Researcher: The target is a bacterial type II toxin-antitoxin system toxin of the RelE/ParE family: MTIALSPQARQDLRQLYQQIAQDDPEAADRVLARTVEVIGMLASGGVEGREVHLADGRQVRTWPVPPYRIYYRKTAEVFQVVRVYHQARRSIER

The starting nanobody, numbered sequentially, is: DVQLVESGGGLVQAGGSLGLSCAASGTNFKNSPVGWYRQAPGKQREMVATSFYGLIAIYADSAKGRFTISRDNAKNTVYLQMNSLKPEDTAVYYCNYRPRVSPGSLKRYWGQGTQVTVSS

In silico complex, binder last:
């Protein structure tokens, strides 16, 4: 199974890192490393996030990595990260 | 035992280029975060570039557009290509590796560092 980041998810991860790193570069490293680790766990199977609809209508699965959530979808060959979004901000779910 | 060996440092004129490498033994980088930090005299160690699982690379603002991190899984080696070097890039450059282990692990490995000196 191939793991892919959508362009928006890639930007989400970079912004997440930069926002934390302004005050605590070590924490930024740990949060991003943890987030990518969870992406790998979800891609390996064994567990699945709950199904949700994004505000734009796309159907995805979601999994928490507090204070963020991963939004993703899977096909037989590709695990795609759609968004990584802060839980406390305006919801992107319906 | 995990060991990280940096190489490729040296003296270079401003505007020049230098390629650093970091070879690991006793482990396999594969899916683990690995990156480059640097420390100039009297300054704190700072991140330059980190490759997270080969999925995404994060660069310090000072490195964006000039430095490129890459990895060769067959050689268990990570690289930092540094272009358009400036005297401000003078520092000891360290390879940093965080093995993929159980959640909650904070284990980090560092190399001994390689000196990069950029003359004006």

Modeller: All structures and binding outcomes here are computed predictions, not measurements.

Researcher: The binder's Leu55, in CDR2, packs against target Ile3, Leu5, Val36 and Ile39, and its backbone hydrogen-bonds to Arg10. Does L55P enhance affinity?

Modeller: No, predicted affinity is greatly diminished, and no reliable pose emerges. Proline constrains the backbone and probably cannot fill this hydrophobic patch.

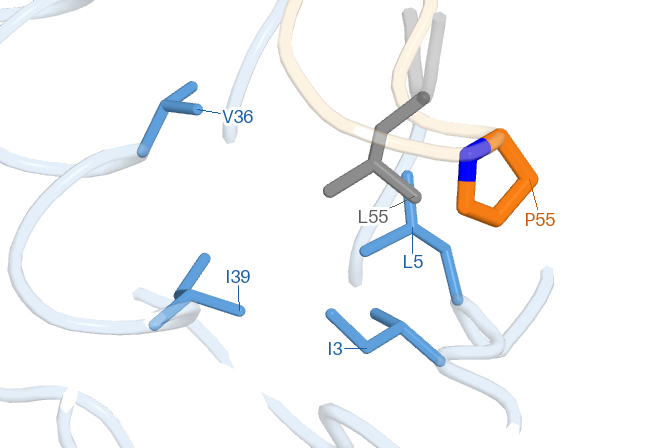
L55P beside target Ile3, Leu5, Val36 and Ile39, with the old side chain gray, the new one orange and target residues blue. Here and below, any dashes link polar atoms that lie close in one sampled model; only those that persist from model to model count as bonds in the text.

Researcher: Phe52, also in CDR2, rests on the target's Leu32 and Ala33. Explain what F52M does to binding.

Modeller: It severely impairs predicted binding, leaving the placement uncertain. Flexible methionine may be a poor substitute for a flat ring against this helix.

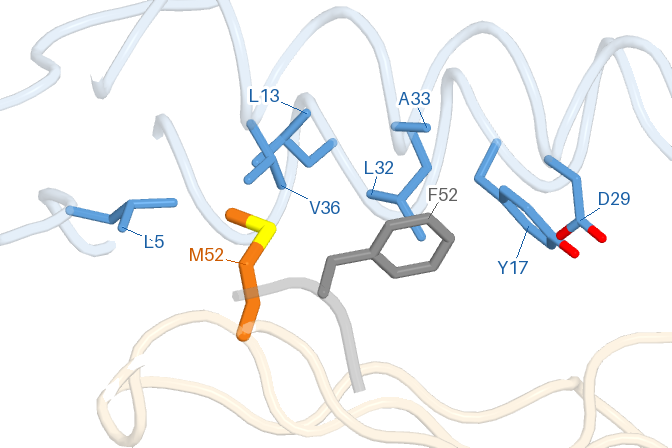
F52M with nearby target residues, including Leu32 and Ala33.

Researcher: Neighbouring the binder's Leu55, Ile56 contacts target Leu5, Arg10 and Leu13. How does I56L affect recognition?

Modeller: Predicted recognition suffers badly, with no dependable pose. Leucine is similarly hydrophobic but branches farther out, so shape seems to matter.

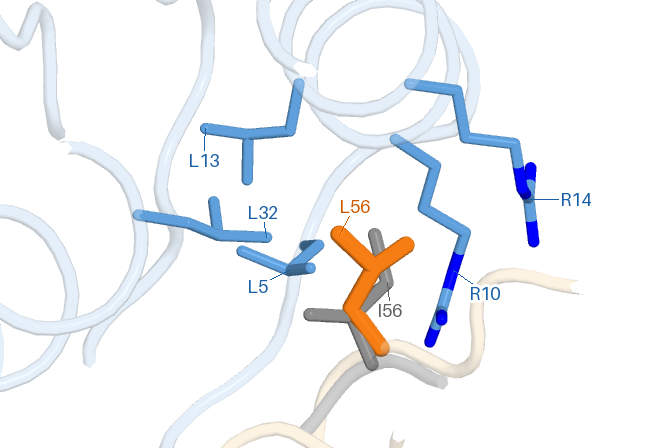
I56L near target Leu5, Arg10 and Leu13.

Researcher: Pro33 in CDR1 touches the target's Ala33. Does P33W favour binding or disfavour it?

Modeller: The prediction strongly disfavours it and offers no trustworthy pose. Tryptophan may be too bulky so close to the helix.

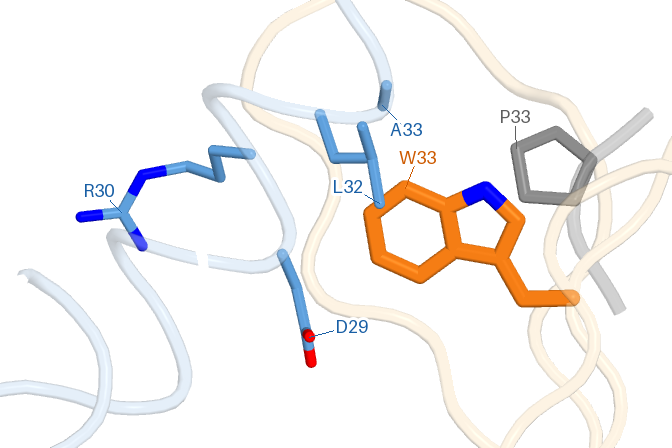
P33W near target Asp29, Arg30, Leu32 and Ala33.

Researcher: Arg98 in CDR3 lies against target Asp29. Is the R98K mutant the better binder?

Modeller: Yes, it is predicted to be far better and becomes the template, the design that further mutations build on. Lys98 still meets Asp29, while the binder's Phe52 gains target Tyr17 and its Leu106 gains Asp29. Lysine keeps the positive charge with a smaller tip, perhaps letting the surfaces settle together.

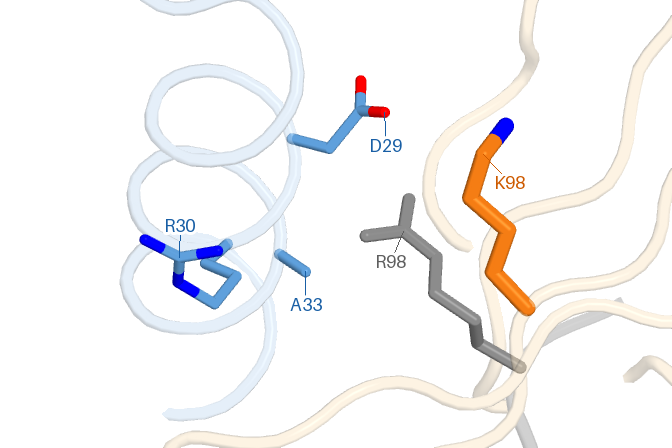
R98K near target Asp29, Arg30 and Ala33.

Researcher: In this template, CDR3's Arg100 forms a salt bridge with target Glu37. Does R100Y lose or gain affinity?

Modeller: It loses predicted affinity. Tyrosine only grazes the target's Arg34 and Glu37, and the missing charge pair is the likely cost.

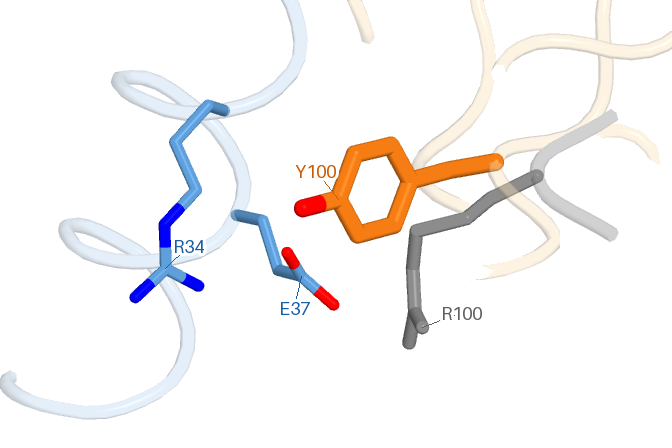
R100Y near target Arg34 and Glu37.

Researcher: The binder's Ile56 now touches target Leu32 as well as Leu5, Arg10 and Leu13. Does I56R improve on the template's affinity?

Modeller: No, predicted affinity falls sharply, and the complex has no convincing arrangement. Arginine would bring a charge among leucines and near the target's own Arg10.

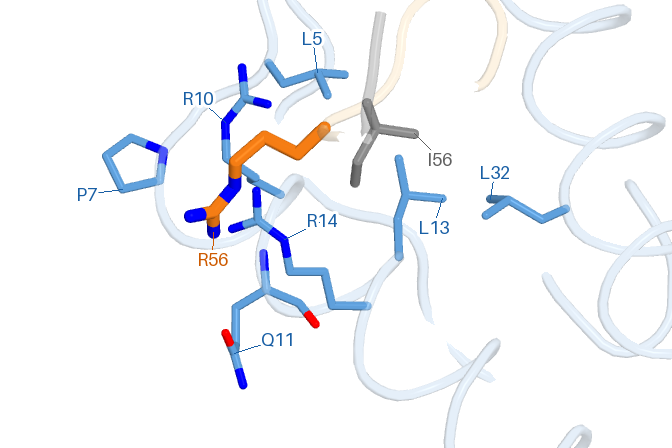
I56R laid onto the template's pose, near target Leu5, Arg10, Leu13 and Leu32.

Researcher: What does I56E do, putting the opposite charge among those same target residues?

Modeller: It greatly impairs modelled binding, again without a reliable pose. With both charges and leucine faring poorly, the site appears to need isoleucine's shape as well as its nonpolar character.

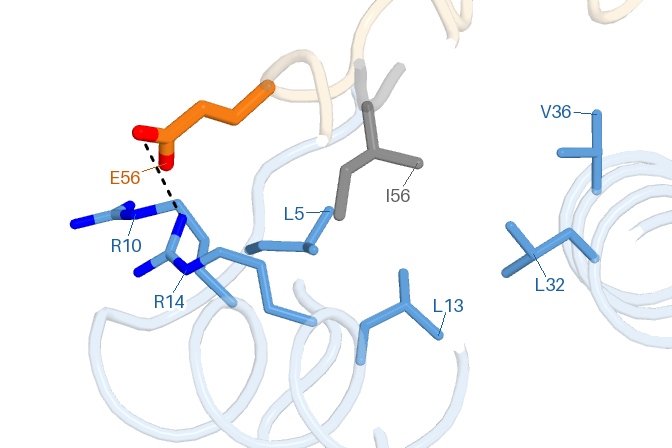
I56E near target Leu5, Arg10, Leu13 and Leu32.

Researcher: The template's Lys98 sits against target Asp29. How does K98Y affect recognition?

Modeller: Recognition is predicted to suffer greatly. Tyrosine reaches target Asp29, Arg30 and Ala33, but the pose shifts. The binder's Phe52 trades Tyr17, Asp29 and Ala33 for Val36, while its framework Tyr37 and Met47 pick up target Asp29 and Tyr17, respectively. As with arginine, a larger group here may keep Phe52 from seating fully.

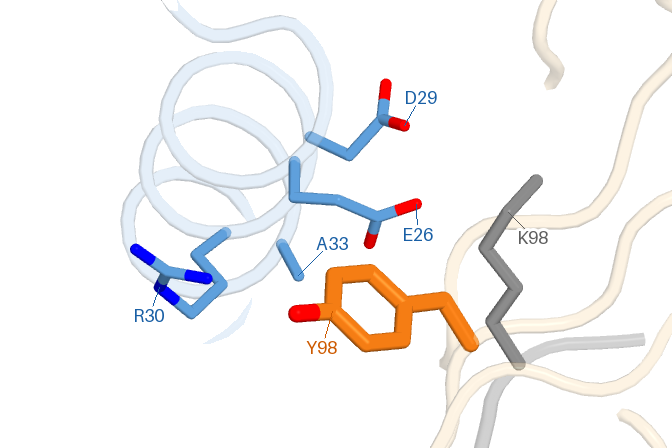
K98Y near target Glu26, Asp29, Arg30 and Ala33.

Researcher: Back at the binder's Leu55, against target Ile3, Leu5, Val36 and Ile39, is L55Y favourable or unfavourable?

Modeller: Strongly unfavourable in the prediction. Of that patch, tyrosine keeps only Ile3, also hydrogen-bonding to its backbone. The binder shifts, and its Phe52 leaves target Tyr17 and Asp29. The ring probably cannot fit where leucine does.

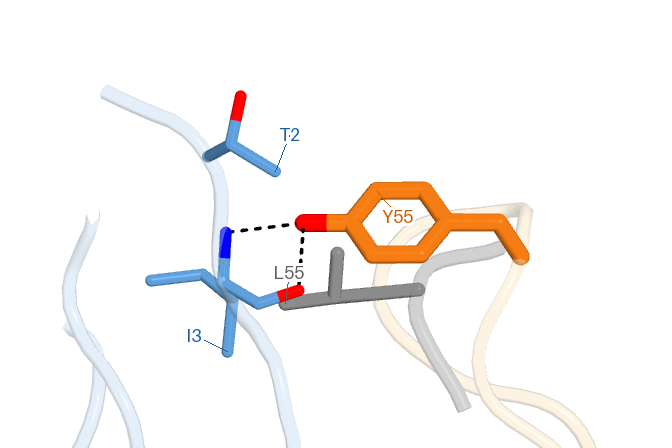
L55Y near target Thr2 and Ile3, with the old binder laid onto the new pose.

Researcher: Tyr53 in CDR2 leans on target Val36. Is the Y53E mutant predicted to bind better?

Modeller: No, it is predicted to be comparable, so the template keeps tyrosine. Glutamate also touches Val36, suggesting that this contact needs no ring and tolerates a charge.

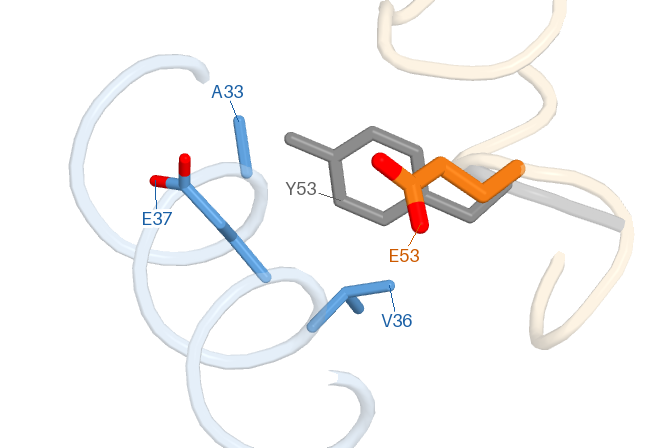
Y53E near target Ala33, Val36 and Glu37.

Researcher: L55I swaps the binder's leucine for its isomer against target Ile3, Leu5, Val36 and Ile39. Is affinity lost or gained?

Modeller: Much of the predicted affinity is lost, and no pose is well supported. Branching nearer the backbone presumably spoils the fit despite the identical size.

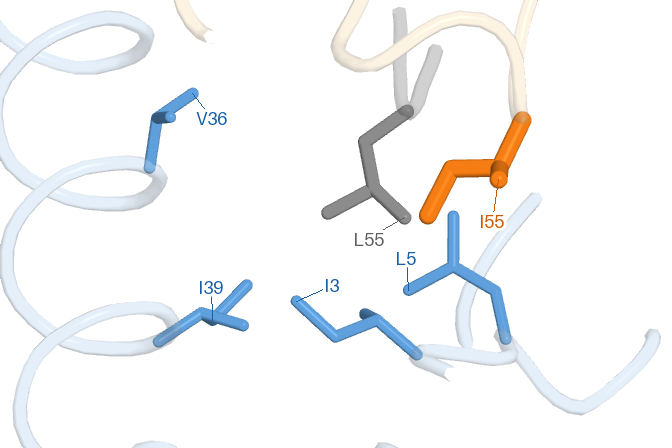
L55I near target Ile3, Leu5, Val36 and Ile39.

Researcher: Does L55F, offering that same hydrophobic patch a nonpolar ring, show enhanced affinity?

Modeller: No, computed affinity is much diminished. Phenylalanine finds no lasting contact, the pose moves, and the binder's Phe52 again loses target Tyr17 and Asp29. Both rings displace the binder, which points to bulk rather than tyrosine's hydroxyl.

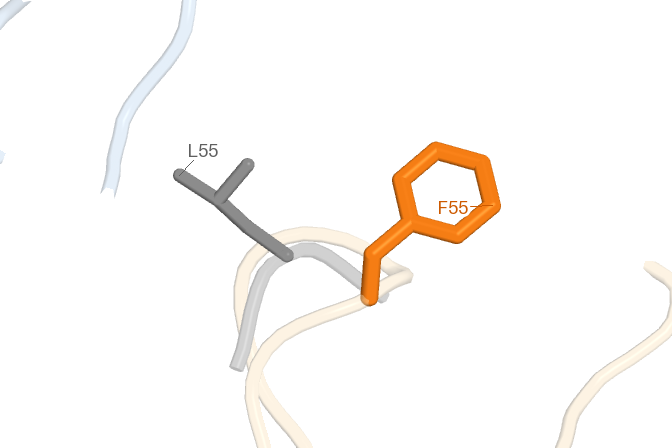
L55F with the old binder laid onto the new pose and no target residue close enough to draw.

Researcher: The template's Phe52 spans target Tyr17, Asp29, Leu32 and Ala33. Explain what F52V does to binding.

Modeller: It heavily impairs predicted binding, and the pose becomes uncertain. Valine is probably too short to bridge those residues and, like methionine, lacks the broad aromatic face.

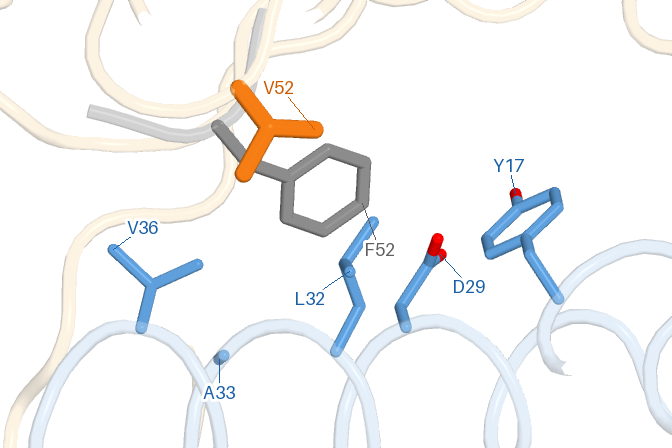
F52V near target Tyr17, Asp29, Leu32 and Ala33.

Researcher: Leu106 in CDR3 packs against target Asp29 and Arg30. What is the effect of L106K on recognition?

Modeller: Predicted recognition suffers. Lysine puts a positive charge near Arg30, so repulsion likely replaces useful packing.

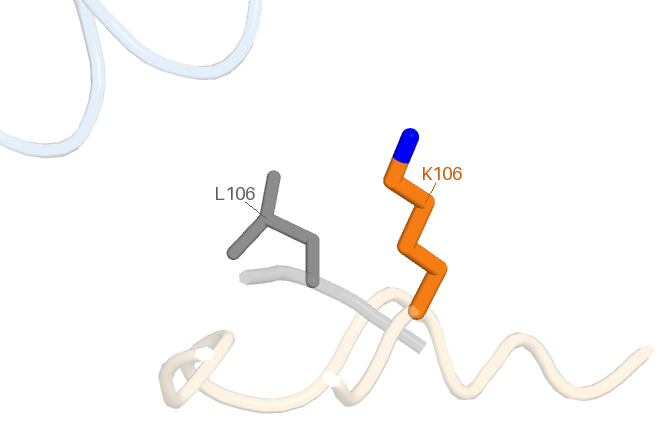
L106K with the old binder laid onto the new pose and no target residue close enough to draw.

Researcher: The template's Arg108, in CDR3, makes a salt bridge with target Asp29. Does R108Y favour binding or disfavour it?

Modeller: The prediction favours it, and this mutant becomes the template. Tyr108 hydrogen-bonds to Asp29, while the binder's Pro33 loses target Ala33. A neutral partner may suffice with Lys98 already beside Asp29, but the contacts don't explain the gain.

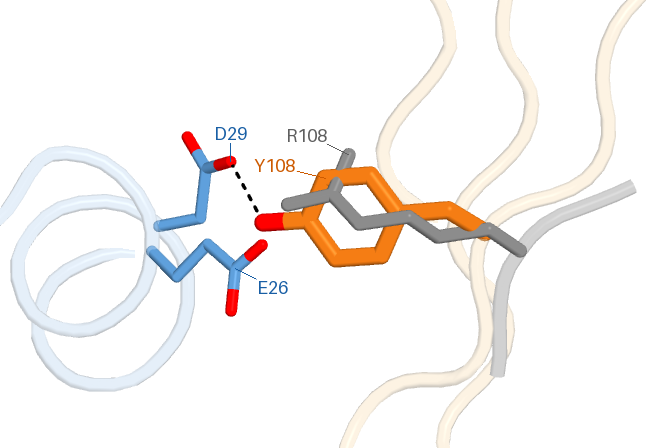
R108Y near target Glu26 and Asp29.

Researcher: Which design is best overall?

Modeller: The one carrying R98K and R108Y, which has a confidently modelled interface and is predicted to bind far better than the start: DVQLVESGGGLVQAGGSLGLSCAASGTNFKNSPVGWYRQAPGKQREMVATSFYGLIAIYADSAKGRFTISRDNAKNTVYLQMNSLKPEDTAVYYCNYKPRVSPGSLKYYWGQGTQVTVSS

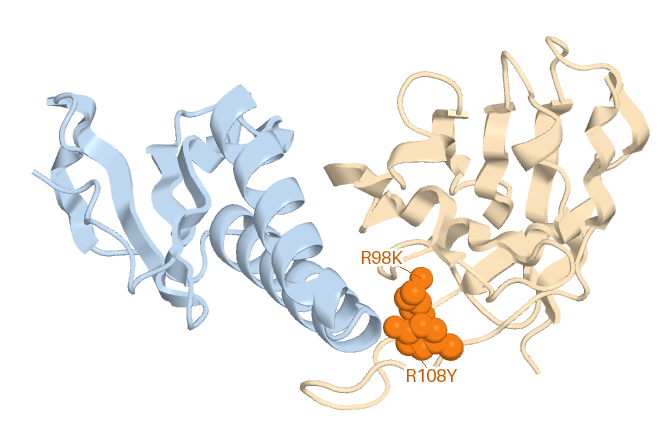
The final complex, with the target pale blue, the binder pale orange and the side chains changed by R98K and R108Y as orange spheres.

Researcher: What does this target want from a binder?

Modeller: The predictions favour closely fitted hydrophobic side chains in CDR2. That means an aromatic Phe52 across target Tyr17, Asp29, Leu32 and Ala33, Leu55 against Ile3, Leu5, Val36 and Ile39, and Ile56 against Leu5, Arg10, Leu13 and Leu32. The binder's Ile58 adds packing on target Arg14, Tyr17 and Leu32, though its alternatives are untested. Binder position 53 accepts either tyrosine or glutamate.

In CDR3, they favour a slender, positive Lys98 and a hydrogen-bonding Tyr108 at target Asp29, a positive Arg100 at Glu37, and a nonpolar Leu106 beside Arg30.

On the binder, they argue against tryptophan at 33, losing the ring at 52, proline or rings at 55, either charge at 56, tyrosine at 98 or 100, and a positive charge at 106. Even swapping leucine and isoleucine at 55 or 56 carries a large predicted cost.